# Designing a minibinder for a Paracoccaceae secreted protein

The target is a secreted protein from Paracoccaceae.

Target sequence: MRIAALIALVASPALGADDRPLSAEAFAALTTGRTITYSSGGIYYGTEQYLPGRRVIWTFGDYCQEGRWDARDDMICFTYEDDEAPSCWIFRRRADGLAAWDDDDPEGEPLVSTYQSRAPMACGPEVGV

Starting binder: MTKKEIIKELRKAVEKAIKEVLKAYRKLLAESDDEKTKEELYEIASAMIDILYDLLRILKALQ

Co-folded model of the target and the binder:
């Protein structure tokens, strides 16, 4: 009986299943100081290091790109030095990380975070300090 | 155009292809109703992505 009641609580809306897009402040709080790996349907998509001041470093594995993010409506938009245009995503929190929908496919399969740490990315340029 | 600039432009093209393959893969996953189809999509997308990542490694070695 008591175990069945706990199972029924799992069927209830969970507090960690927030369906609202993350605000700039919520996104910054969840990401700044972290290096986060994303997958696309179980395939490695890339890794992003989040720095203070909304700065980012992105890699597909071998090369790193520096960029910035900003909020636009309910999206988080990334601009990298090598890219022609901003890349905008609708981010939501999940119980075990983040999910990101492309702005032109908001009902499709999201990117999902699969790993995060506070370690900096290995492929960043060495700082001469 | 210098060699460095040529390699940078080719790397950008490969990275764009990676993004586009994985975006198409996610779209096809969302349209799929059964696990066998999803497994086939994963294997195809994974094979394409492995080749594209090999191209990035080649460009790094040519740098």

All structures and binding effects here are computed rather than measured, so they may be mistaken.

## Helix 1 and the target's Ser40 region

Is Lys19→Trp + Tyr25→Glu an improvement or a regression from the starting binder? A large predicted regression. Lys19 pairs with target Asp83 and lies against Phe60, while Tyr25 covers target Ser40, Gly41 and Ile43 and hydrogen-bonds to the Gly41 backbone. The variant cannot be placed reliably, but losing both a salt bridge and an aromatic contact is a plausible cause.

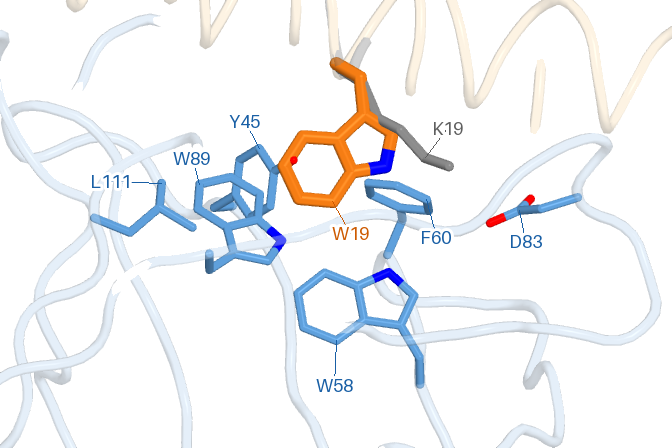
Lys19→Trp overlaid on the earlier pose, with the old side chain gray, the new one orange and target residues, including Phe60 and Asp83, blue. Each close-up shows one of several predicted models, with close polar atoms joined by dashes; the text follows the consensus of the predictions, so the two can differ.

Does Lys12→Ile + Lys23→Met + Tyr25→Phe outperform the current lead, still the starting binder? No, it is predicted to bind far worse, and its position is uncertain. Lys12 originally touches target Asp82, and Lys23 pairs with target Asp104. Both charges go, along with the hydroxyl of binder Tyr25, so any of these polar groups could matter.

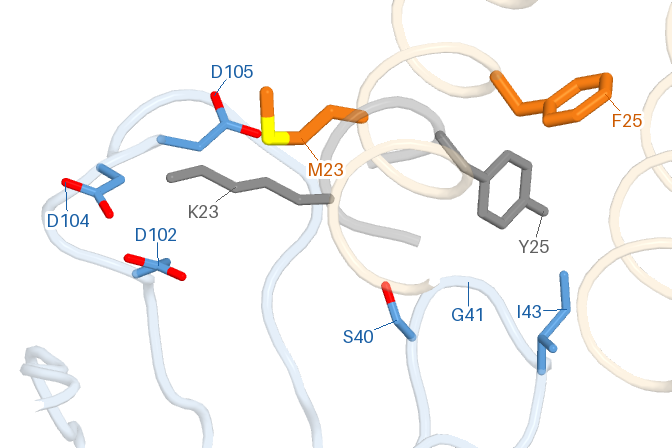
Tyr25→Phe + Lys23→Met near target Gly41, Ile43, Asp102 and Asp104.

With Leu22→Phe + Ala30→Arg, does the binder hold on as well as before? Yes, and the prediction is better still. Phe22 meets the same target residues as leucine (Ser40, Ile43 and Tyr45), though a backbone hydrogen bond to Ser40 is lost. Where alanine hardly reaches the target, Arg30 forms a salt bridge with its Asp105. Fuller packing, the new charge pair or both may help, and both changes carry forward.

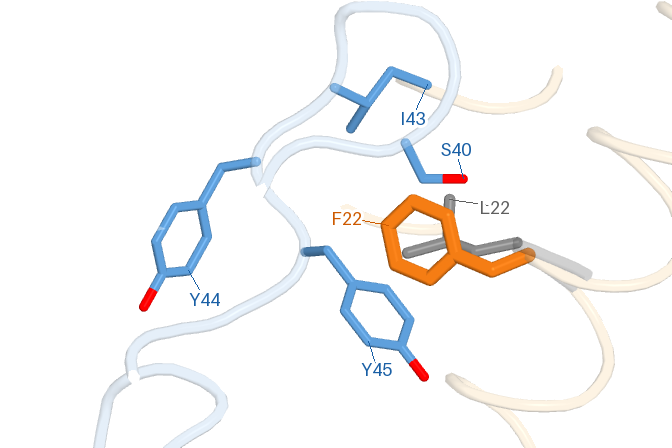
Leu22→Phe beside target Ser40, Ile43, Tyr44 and Tyr45.

## Both helices, from target Ser40 to Tyr63

Would one expect Ala45→Glu + Leu59→Gln + Gln63→Phe to bind less well than the current lead? Yes, much weaker binding is expected. In the lead, Ala45 grazes target Ile43, while Leu59 and Gln63 hydrogen-bond to target Tyr63, the leucine through its backbone. No dependable arrangement emerges for the variant. A charge near nonpolar Ile43 or disrupted contacts around Tyr63 could be responsible.

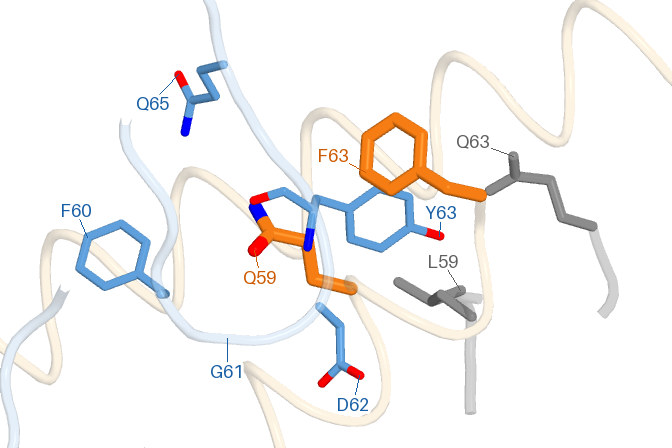
Gln63→Phe + Leu59→Gln overlaid on the earlier pose, near target Asp62, Tyr63 and Gln65.

Up, down or flat: binding after Val21→Thr + Tyr53→Met? Up, by prediction. Met53 keeps the contact with target Phe60 but gives up tyrosine's hydrogen bonds to the target backbone at Tyr44 and Tyr45. Binder Lys60 gains one to the backbone of target Asp62, and position 21 has no lasting contact either way. The contacts do not clearly explain the gain. Both changes join the current lead.

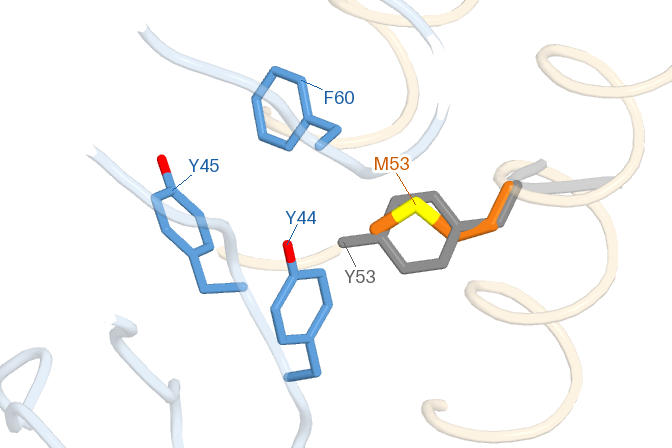
Tyr53→Met beside target Tyr44, Tyr45 and Phe60.

Does Glu15→His + Arg26→Tyr + Leu29→Gln improve binding or set it back? It is a large predicted setback, leaving no trustworthy placement. In the lead, Glu15 hydrogen-bonds to target Gln65, Arg26 bonds with target Ser40 and Asp102, and Leu29 rests on target Glu109. Tyrosine cannot replace arginine's charge in this acidic area, which may be part of the cost.

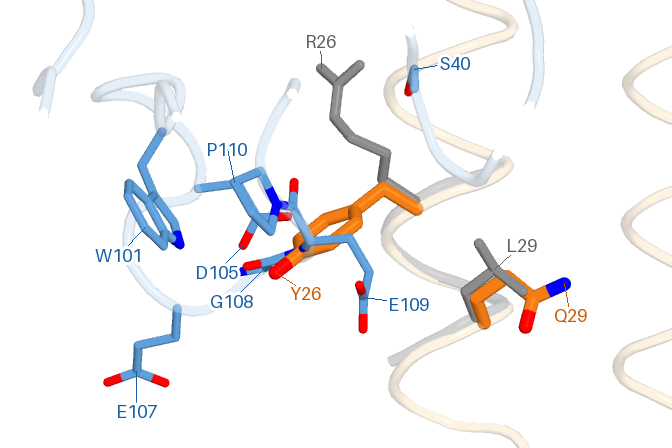
Arg26→Tyr + Leu29→Gln overlaid on the earlier pose, near target Ser40, Asp105 and Glu109.

Is it fair to say that Ser46→Ile + Leu56→Lys beats the current lead? No, its modelled binding is weaker. Ile46 settles against target Ile43, and Lys56 adds a salt bridge to target Asp62 while staying on Tyr63. However, binder Glu15 loses target Phe60, and binder Leu59 loses its hydrogen bond to target Tyr63. Such losses may outweigh attractive new contacts.

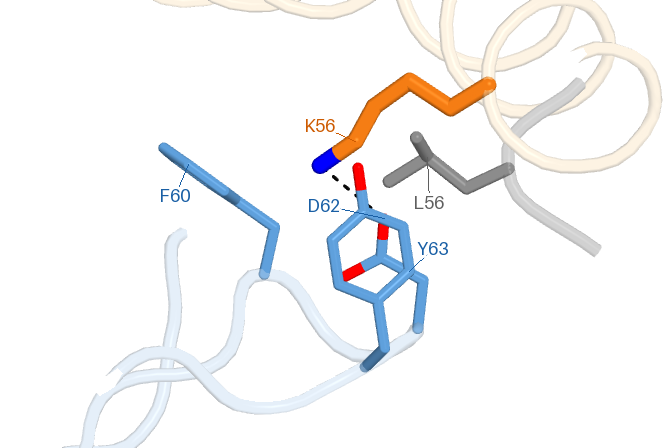
Leu56→Lys beside target Phe60, Asp62 and Tyr63.

Does the binder keep its grip after Ile18→Leu + Arg26→Phe? No, it is predicted to hold far less well. Leu18 retains the contact with target Phe60. Phe26 lies against the target but loses arginine's hydrogen bond to Ser40 and salt bridge to Asp102, and binder Tyr25 lets go of target Gly41. This suggests that a ring cannot replace Arg26, although the round does not isolate that change.

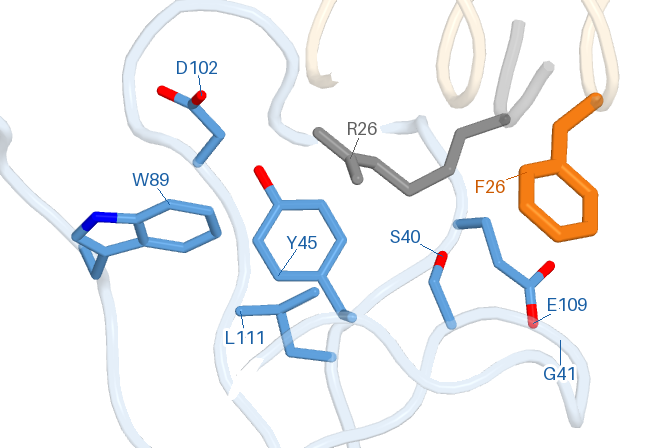
Arg26→Phe among target Ser40, Gly41, Asp102 and Glu109.

Should we anticipate weaker binding from Phe22→Lys + Arg30→Lys? Yes, far weaker binding is predicted, without a settled position on the target. Lys22 would put a charge where the ring covers target Ile43 and Tyr45, which is probably costly. Lys30 stays positive but may pair with target Asp105 less well than arginine does.

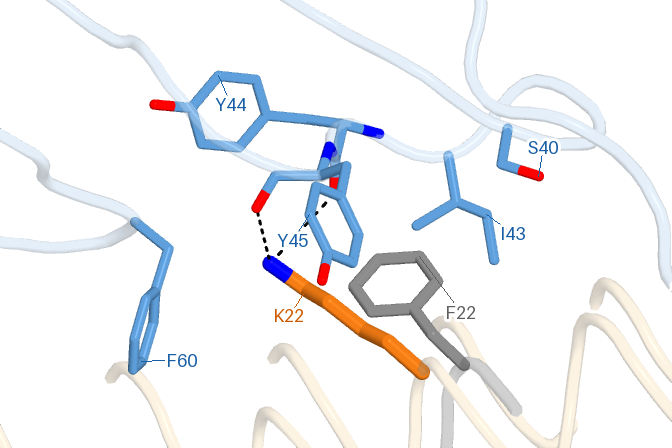
Phe22→Lys beside target Ser40, Ile43 and Tyr45.

## Around target Ile43 and the acidic loops

Does binding rise, fall or stay flat with Lys8→Glu + Tyr42→Phe + Ser46→Arg? It stays about flat in the prediction, so the lead is unchanged. Glu8 loses lysine's salt bridge to target Asp82, Phe42 keeps tyrosine's contacts with target Gly42 and Ile43, and position 46 still only skims Ile43. The Lys8 bridge and the Tyr42 hydroxyl both appear dispensable.

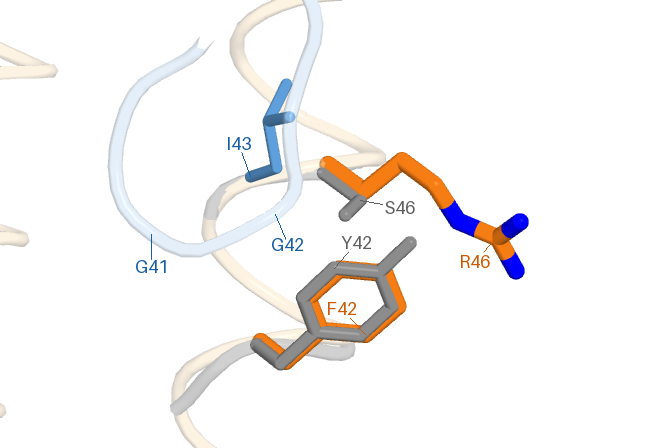
Tyr42→Phe + Ser46→Arg near target Gly41, Gly42 and Ile43.

Is Lys8→Ile + Arg11→Gln + Leu56→His a step forward or back? Neither: predicted binding is on par, and the lead stays. Positions 8 and 11 lose their salt bridges to target Asp82. Gln11 now hydrogen-bonds to target Tyr63, and His56 to target Asp62 and Tyr63, which may compensate.

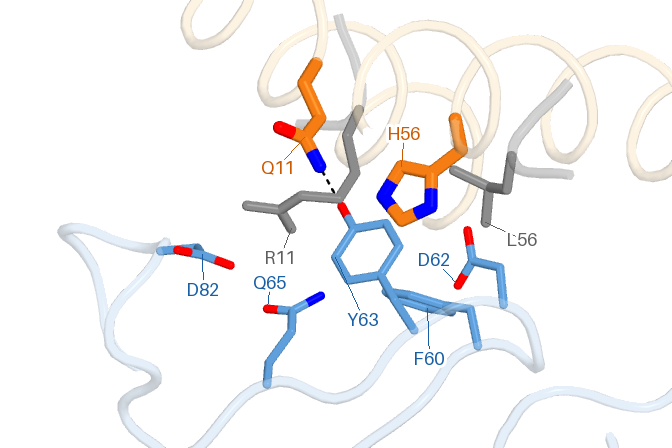
Leu56→His + Arg11→Gln near target Asp62, Tyr63 and Asp82.

Does Ser46→Arg + Ile49→Ala + Met53→Tyr outperform the current lead? Yes, it is predicted to bind better, and all three changes carry forward. Tyr53 regains its hydrogen bonds to the target backbone at Tyr44 and Tyr45. Ala49 largely withdraws from target Ile43, which Arg46 only brushes. Since the opposite change at 53 belongs to an earlier gain, tyrosine's value may depend on its neighbours, perhaps on room left by Ala49.

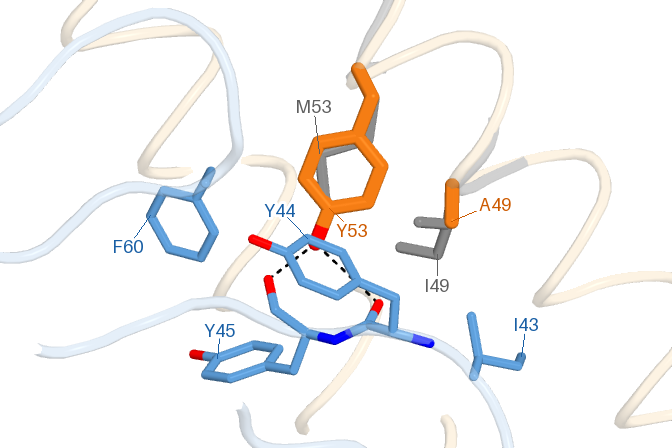
Met53→Tyr + Ile49→Ala beside target Ile43, Tyr44, Tyr45 and Phe60.

Is the target held as firmly after Tyr42→Lys + Lys60→Ala? No, the predicted hold is weaker. Lys42 still touches target Ile43 and adds Gly42, and Ala60 keeps lysine's contacts with target Tyr63. The contacts therefore explain little, though a flexible lysine may cover Ile43 less well than a ring.

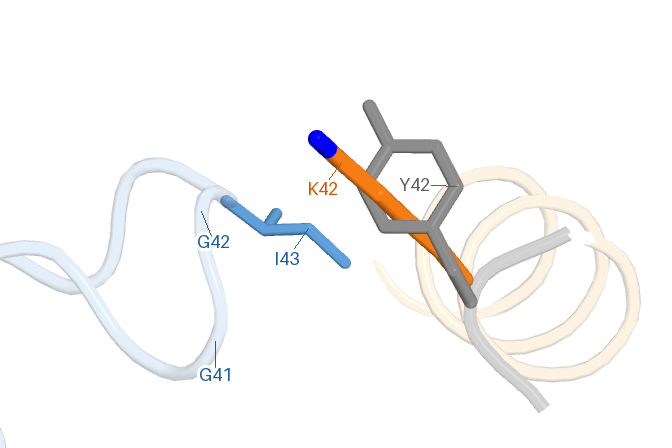
Tyr42→Lys beside target Gly41, Gly42 and Ile43.

Would one expect Glu39→Lys + Tyr42→Phe to weaken binding? No, comparable binding is expected, and the lead is kept. Neither residue at 39 engages the target steadily, while Phe42 stays on target Ile43 and adds Gly42. Again, the ring seems sufficient without its hydroxyl.

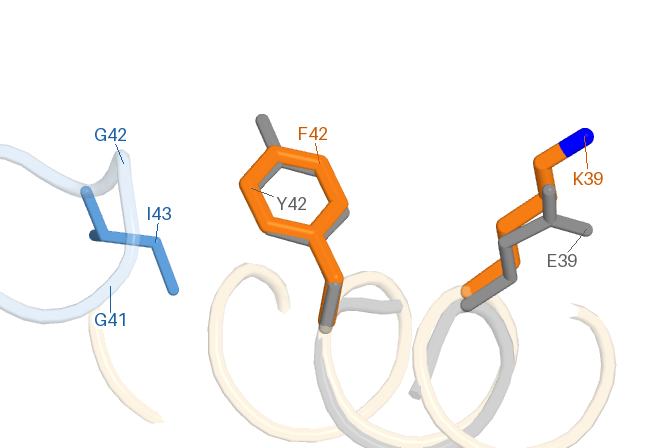
Tyr42→Phe + Glu39→Lys with target Gly41, Gly42 and Ile43.

Up, down or flat: binding after Arg30→Leu + Arg46→Tyr? Down, as modelled. Leu30 still touches target Gly108 but loses Glu107 and the salt bridge to Asp105. Tyr46 makes closer contact with target Ile43. The lost charge pair is a plausible cause, though both rounds that press position 46 against Ile43 fare worse.

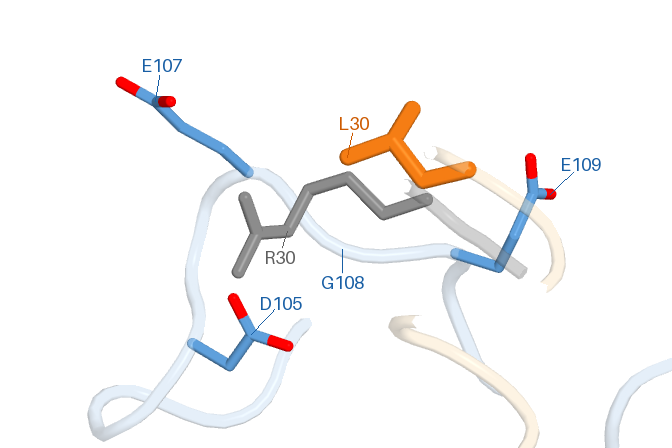
Arg30→Leu beside target Asp105, Glu107, Gly108 and Glu109.

Is Ile7→Arg + Glu15→Lys + Tyr53→Met an improvement or a regression? A large predicted regression. Position 7 loses its faint contact with target Tyr63. Lys15 keeps the hydrogen bond to target Gln65 and adds a salt bridge with Asp83, but Met53 drops tyrosine's bonds to the target backbone. Binder Arg26, Leu29 and Leu59 also lose contacts. Met53 appears in an earlier lead, so it cannot simply take the blame; its altered surroundings or the new positive charges may matter.

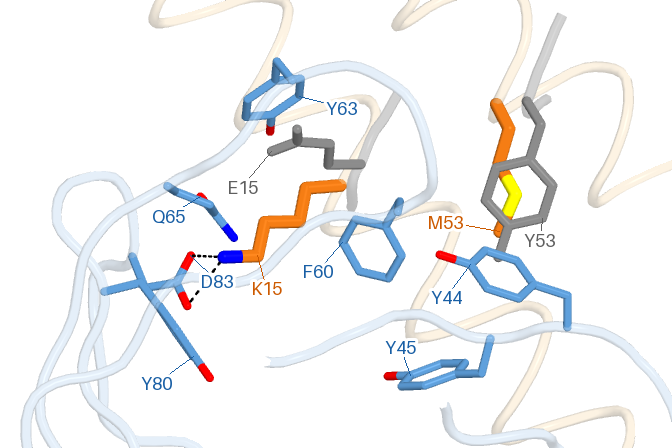
Glu15→Lys + Tyr53→Met near target Tyr44, Phe60, Gln65 and Asp83.

## The whole interface

The best design carries Val21→Thr + Leu22→Phe + Ala30→Arg + Ser46→Arg + Ile49→Ala. It is predicted to bind far better than the starting binder, with a confidently modelled interface.

Final sequence: MTKKEIIKELRKAVEKAIKETFKAYRKLLRESDDEKTKEELYEIARAMADILYDLLRILKALQ

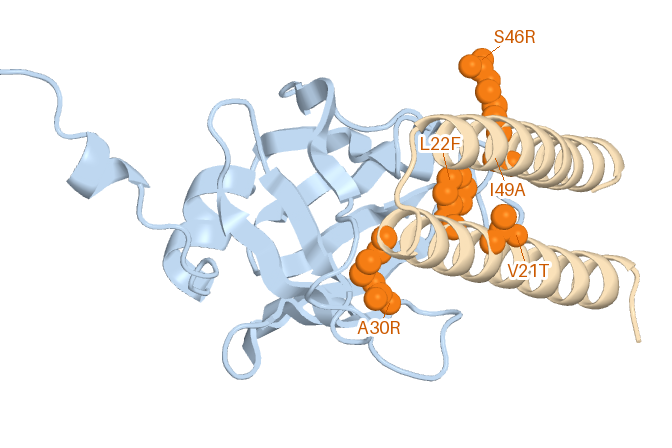
The final complex, with the target pale blue, the binder pale orange and side chains that differ from the start as orange spheres.

The predictions favor a nonpolar centre flanked by polar contacts, although every round combines changes, so individual roles remain inferences. On the binder, Phe22, Tyr25 and either Tyr or Phe at 42 cover target Ile43, while Ile18 and Tyr53 cover target Phe60. Methionine also serves at 53 in designs that retain Ser46 and Ile49.

Around that centre, the predictions favor Lys19, Lys23 and Arg30 facing target Asp83, Asp104 and Asp105, respectively. They also favor keeping Arg26 bonded to target Ser40, Glu15 bonded to target Gln65, and the binder's C-terminal end against target Tyr63. Binder positions 8, 11 and 39 appear more tolerant.

The predictions argue against lysine at binder positions 22 or 42, a ring in place of Arg26, and bulky hydrophobic residues at 46. An added salt bridge is no assurance of better predicted binding, particularly when established contacts disappear elsewhere.